User: A phenylalanine on a target helix lies against the binder's CDR3 loop. The target is a BrnT family toxin from Cyanophyceae, and the binder is a nanobody.

Target sequence: MFPLQKEAEMVFFDPLAIHDLDPGCITEERFIAVGMGNMGSLLVVIYTLRGEVIRLISARRATKQERKTYEKGI

Starting binder: EVQLVESGGGLVEAGGSLRLSCVASGLTSSVVLMAWFRQVPGQEREFVSHIIWNTGSAYYADSVKGRFTISRDNAKNAMYLQMNELKPDDTAVYYCAALDPDLADISGGEFDLFWGQGTQVTVSS

What surrounds that phenylalanine?

Expert: It is Phe12, which forms a hydrophobic patch with the target's Phe13 and Ile54. Numbering is sequential along each chain, not by an antibody scheme. Every structure and binding outcome here is computed, not measured.

User: In CDR3, Ile106 touches target Glu9 and Phe13, while Leu113 lies along target Glu52, Val53 and Ile54. Is the binder improved by I106T/L113E?

Expert: It appears not; predicted binding worsens sharply, and no reliable pose emerges. Both mutations remove hydrophobic surface, and Glu113 might repel target Glu52.

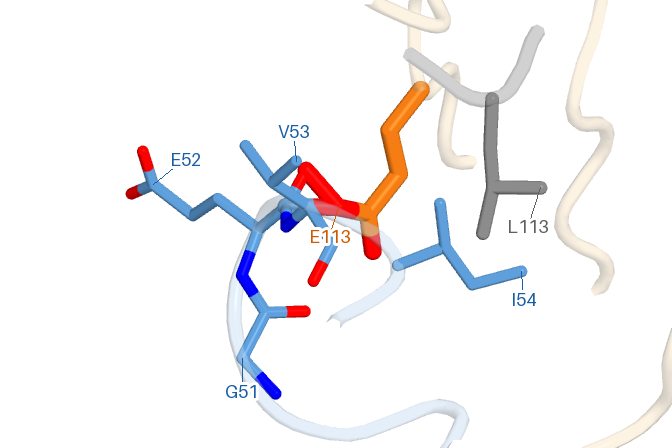
L113E beside target Gly51 to Ile54, with the old side chain gray, the new one orange and target residues blue. Dashes in these pictures mark polar contacts in a single prediction; only those that persist from model to model count as bonds in the text.

User: Pro101 touches target Phe12 and Phe13, and Glu110 forms a salt bridge with target Arg55. Is binding gained or reduced with P101T/E110A?

Expert: Neither; it is predicted to be about unchanged. Both replacements keep the same neighbors, so the lost salt bridge seems dispensable here.

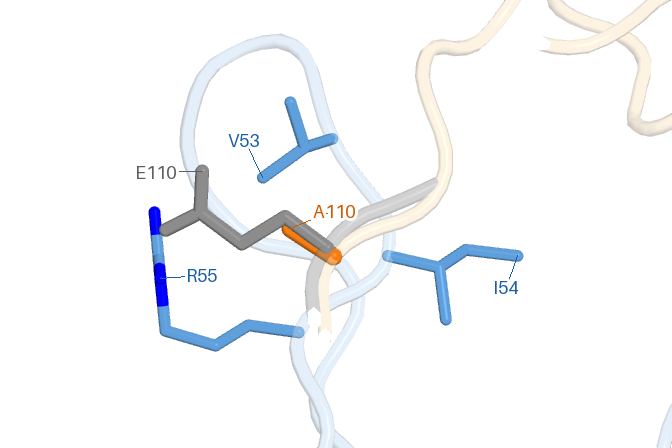
E110A beside target Val53, Ile54 and Arg55.

User: Val32 in CDR1 only grazes target Phe12 and His19. Should I worry about V32N?

Expert: No, it seems to leave modelled binding alone. Asn32 hydrogen-bonds to the target's Phe12 backbone, perhaps only repaying the cost of displacing water.

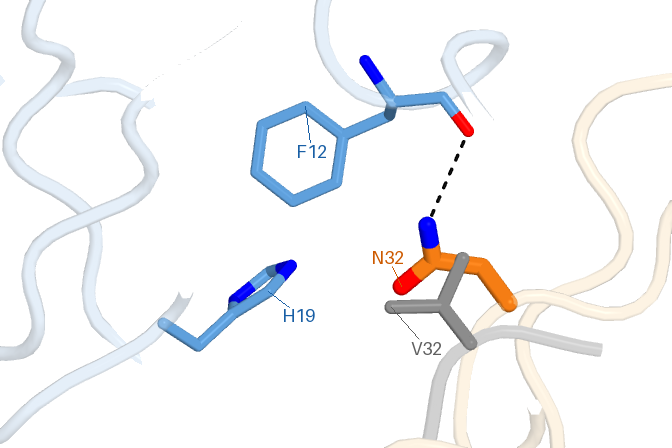
V32N near target Phe12 and His19.

User: Leu99 in CDR3 rests against target Phe12 and Ile54. Does L99F make the binder bind better?

Expert: Yes, predicted binding goes up, and this mutant becomes the parent sequence, the best so far and the base for further mutations. Phe99 keeps both partners and probably fills the hydrophobic space more fully. Framework Arg45 also gains a salt bridge with target Glu52.

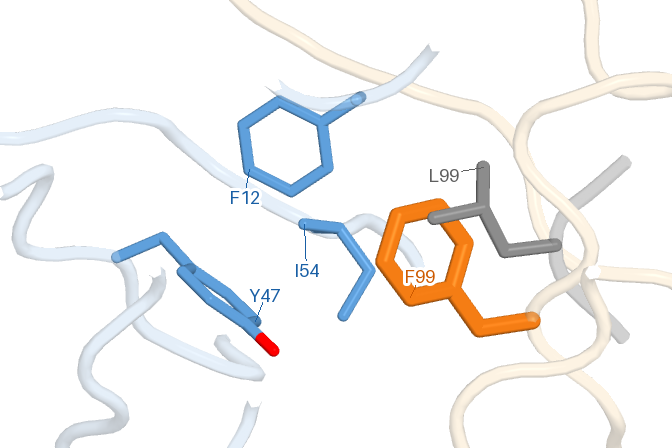
L99F among target Phe12, Tyr47 and Ile54.

User: Val32 now touches target His19, and Glu110 still pairs with target Arg55. Does V32T/E110Y bind less well than the parent sequence?

Expert: Yes, far less well in the prediction. Thr32 bonds to the target's Phe12 backbone, and Tyr110 lies against Val53 and Arg55 without a salt bridge. Since alanine was tolerated at 110, tyrosine's bulk is a suspect, though neither mutation is isolated.

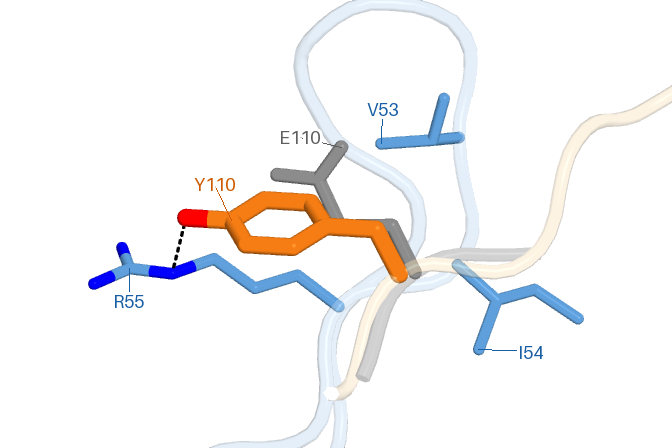
E110Y beside target Val53, Ile54 and Arg55.

User: His50 in CDR2 touches target Leu21 and Phe31 and hydrogen-bonds to Glu29. Phe99 sits against target Phe12 and Ile54. How is binding affected by H50T/F99M?

Expert: It isn't, really, according to the prediction. Thr50 touches target Phe31 and Leu49, and Met99 keeps the ring's partners. A long, flexible hydrophobic side chain may stand in for phenylalanine.

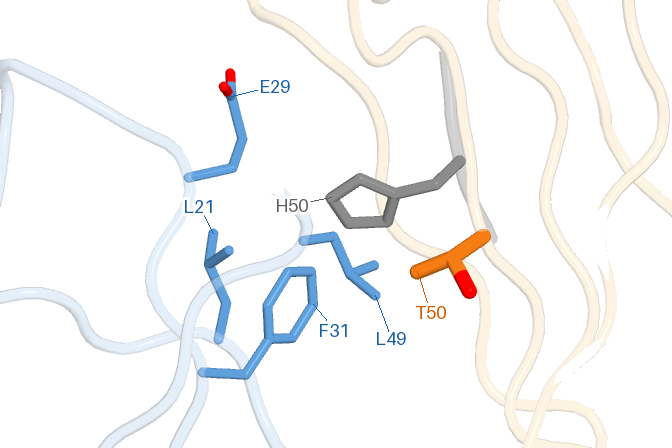
H50T among target Leu21, Glu29, Phe31 and Leu49.

User: Leu33 in CDR1 touches target Phe31. Is the binder improved by L33F?

Expert: It appears not; predicted binding worsens. Phe33 also reaches target Leu49 and Ile54, while His50 loses its hydrogen bond to target Glu29. The contacts don't clearly explain the decline.

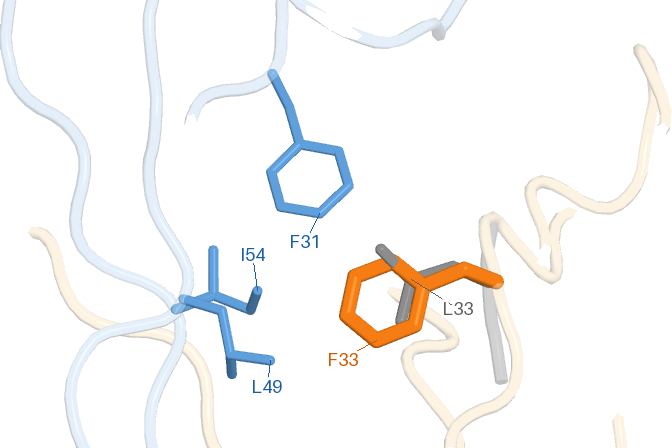
L33F against target Phe31, Leu49 and Ile54.

User: Starting again from Leu33 against target Phe31, is binding gained or reduced with L33I?

Expert: Reduced, in the model. The pose shifts, and Ile33 touches target Phe12 instead. Branching close to the backbone may fit this spot poorly.

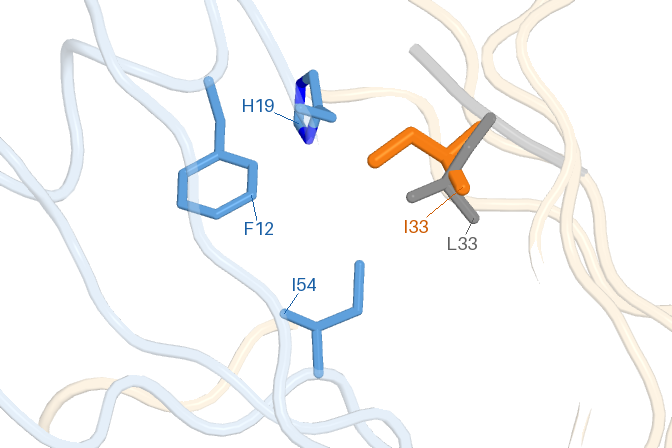
L33I near target Phe12, His19 and Ile54, with the old binder laid onto the new pose.

User: Val32 touches target His19. In CDR2, Ile52 touches target Asp20 and Phe31, and Tyr59 touches target Leu21 and Glu29. Should I worry about V32F/I52F/Y59G?

Expert: Yes, binding is predicted to worsen greatly. Phe32 adds target Phe12 and Phe52 adds target His19, but Gly59 makes no lasting contact. Crowding by the new rings, loss of the tyrosine, or both could be responsible.

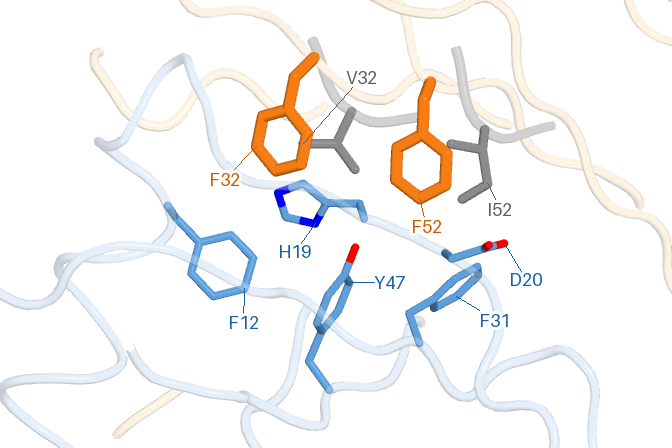
I52F and V32F among target Phe12, His19, Asp20, Phe31 and Tyr47.

User: Phe99 and Phe111 both touch target Phe12 and Ile54, with Phe111 also reaching Leu56. Glu110 pairs with target Arg55. Does F99L/E110W/F111L make the binder bind better?

Expert: No, it is predicted to bind much worse, with no dependable pose. Shrinking both rings probably underfills the hydrophobic patch, and tryptophan may be too bulky at 110.

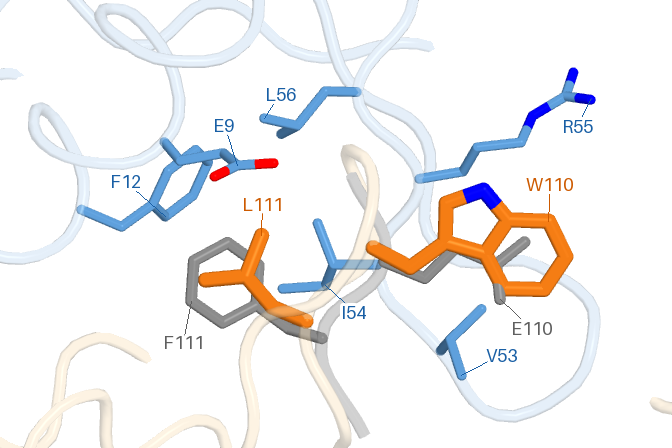
F111L and E110W near target Glu9, Phe12 and Val53 to Leu56.

User: Ile52 lies against target Asp20 and Phe31. Does I52R bind less well than the parent sequence?

Expert: Yes, far less well by prediction, and its placement is uncertain. Despite the nearby aspartate, a long, charged side chain probably cannot settle where isoleucine meets the target's ring.

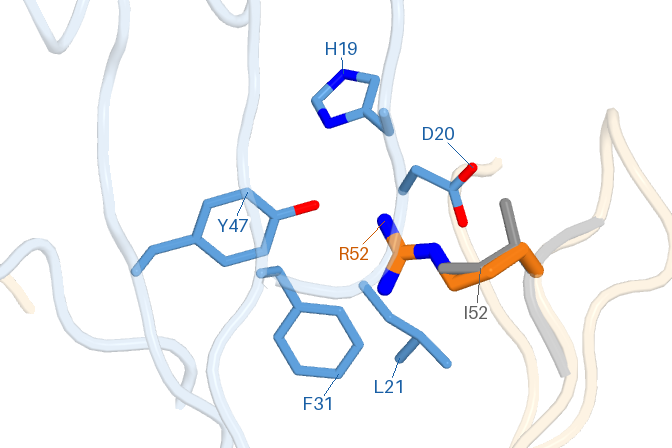
I52R laid onto the earlier pose, near target His19, Asp20, Leu21, Phe31 and Tyr47.

User: Leu33 touches target Phe31, Ile106 touches target Glu9, and Gly108 in CDR3 only brushes target Gln5 and Glu9. How is binding affected by L33F/I106L/G108D?

Expert: Positively, in the prediction, so this becomes the parent sequence. Phe33 spans target Phe31, Leu49 and Ile54, and Leu106 adds target Phe13. Asp108 hydrogen-bonds to target Gln5 and, through its backbone, to Arg55. L33F alone was unfavorable, so the CDR3 mutations likely supply the gain or help the ring fit.

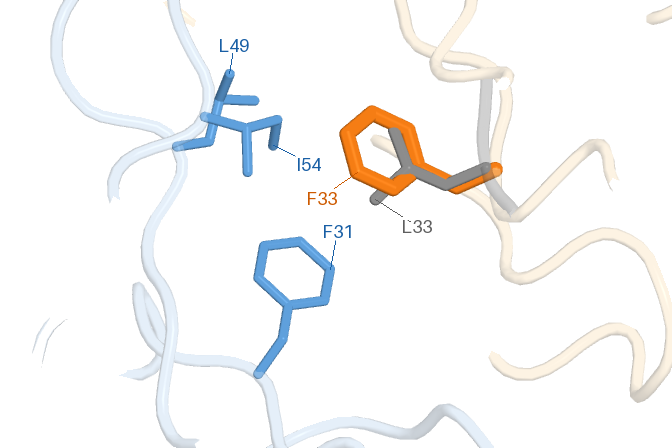
L33F beside target Phe31, Leu49 and Ile54.

User: Leu106 touches target Glu9 and Phe13. Phe111 nestles among target Phe12, Phe13, Ile54 and Leu56. Is the binder improved by L106N/F111L?

Expert: It appears not; predicted binding falls steeply, and no trustworthy pose remains. The mutant resembles earlier ones with a polar residue at 106 or leucine at 111, but neither effect is isolated.

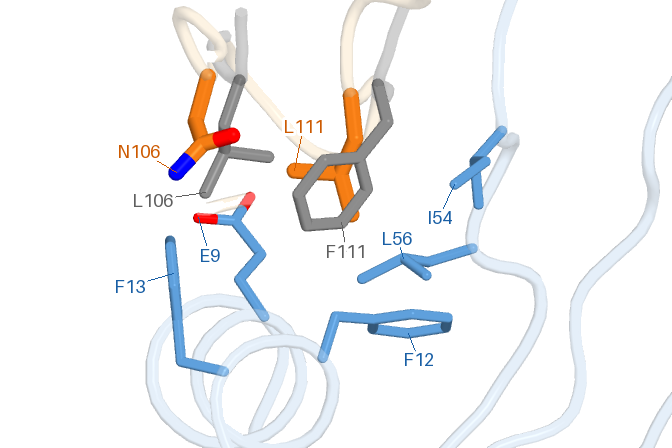
F111L and L106N near target Glu9, Phe12, Phe13, Ile54 and Leu56.

User: Tyr59 touches target Leu21, Glu28 and Glu29 and hydrogen-bonds to the Thr27 backbone. Asp102 in CDR3 skims target Phe12 and Phe13. Is binding gained or reduced with Y59W/D102F?

Expert: Gained, by prediction, making this the parent sequence. Trp59 keeps only target Glu29, while Phe102 lies against target Phe13, Asp14 and Pro15. Trading a charge for a ring beside that hydrophobic patch plausibly helps, though either mutation could contribute.

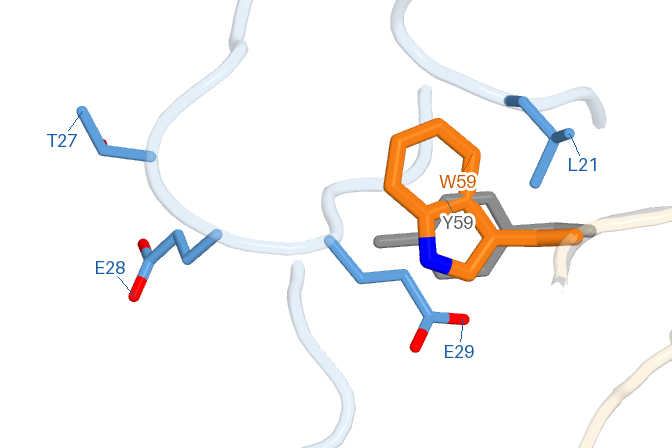
Y59W near target Leu21, Thr27, Glu28 and Glu29.

User: Ser30 in CDR1 hardly reaches target Pro15. Should I worry about S30T?

Expert: No, predicted binding stays about the same, so the parent sequence stands. Thr30 does touch the proline, but this peripheral contact probably adds little.

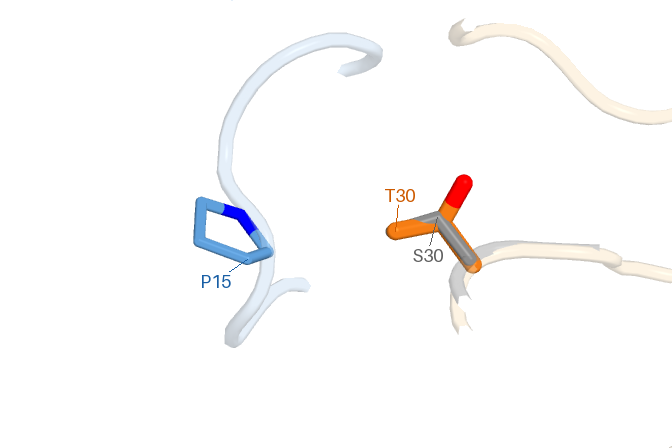
S30T beside target Pro15.

User: Ser30 grazes target Pro15, and Phe99 now touches target Phe12, Tyr47 and Ile54. Does S30P/F99L make the binder bind better?

Expert: No, it is predicted to bind far worse. Pro30 still only grazes target Pro15, Leu99 keeps only target Ile54, and Leu106 loses target Phe13. That fits the earlier preference for phenylalanine at 99, though proline may also strain CDR1.

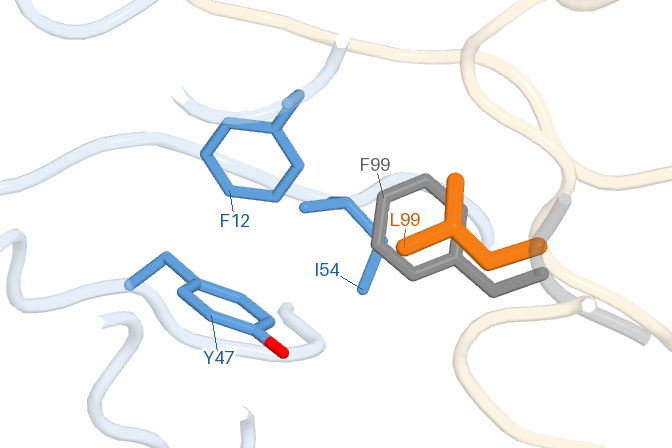
F99L among target Phe12, Tyr47 and Ile54.

User: Which design is best overall, and what does this target want?

Expert: The best carries L33F/Y59W/L99F/D102F/I106L/G108D. Its modelled interface is confident, and it is predicted to bind far better than the start.

Final binder: EVQLVESGGGLVEAGGSLRLSCVASGLTSSVVFMAWFRQVPGQEREFVSHIIWNTGSAWYADSVKGRFTISRDNAKNAMYLQMNELKPDDTAVYYCAAFDPFLADLSDGEFDLFWGQGTQVTVSS

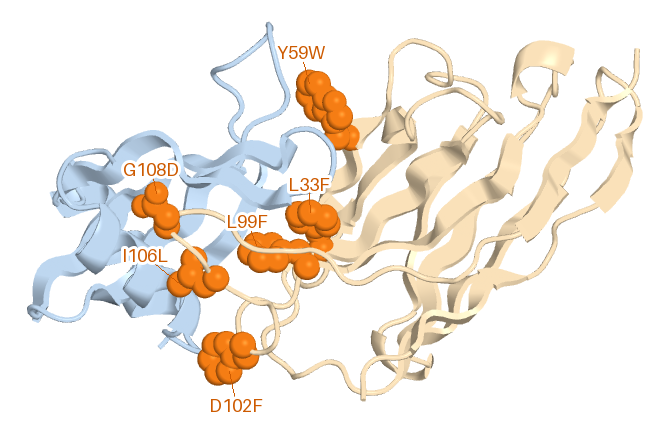
The final complex, with the target pale blue, the binder pale orange and side chains that differ from the start as orange spheres.

The predictions favor large hydrophobic CDR3 side chains over target Phe12, Phe13 and Ile54. Phe99 has the clearest support, while the evidence for Phe102, Leu106 and Phe111 comes from combined mutations. Backbone hydrogen bonds from Gly109 and Phe111 align the loop with the target strand at Leu56 and Ile54, and Asp108 adds a polar link to target Gln5.

Around target Phe31, they favor keeping Ile52 hydrophobic, and Phe33 only alongside the accompanying CDR3 mutations. An aromatic residue at 59 meets target Glu29, and Leu113 covers target Glu52 and Ile54. The salt bridge from Glu110 appears optional.

They argue against arginine at 52 and isoleucine at 33. Less certainly, because the mutations came in groups, they disfavor leucine at 111, polar residues at 106, glutamate at 113, bulky rings at 110 and glycine at 59.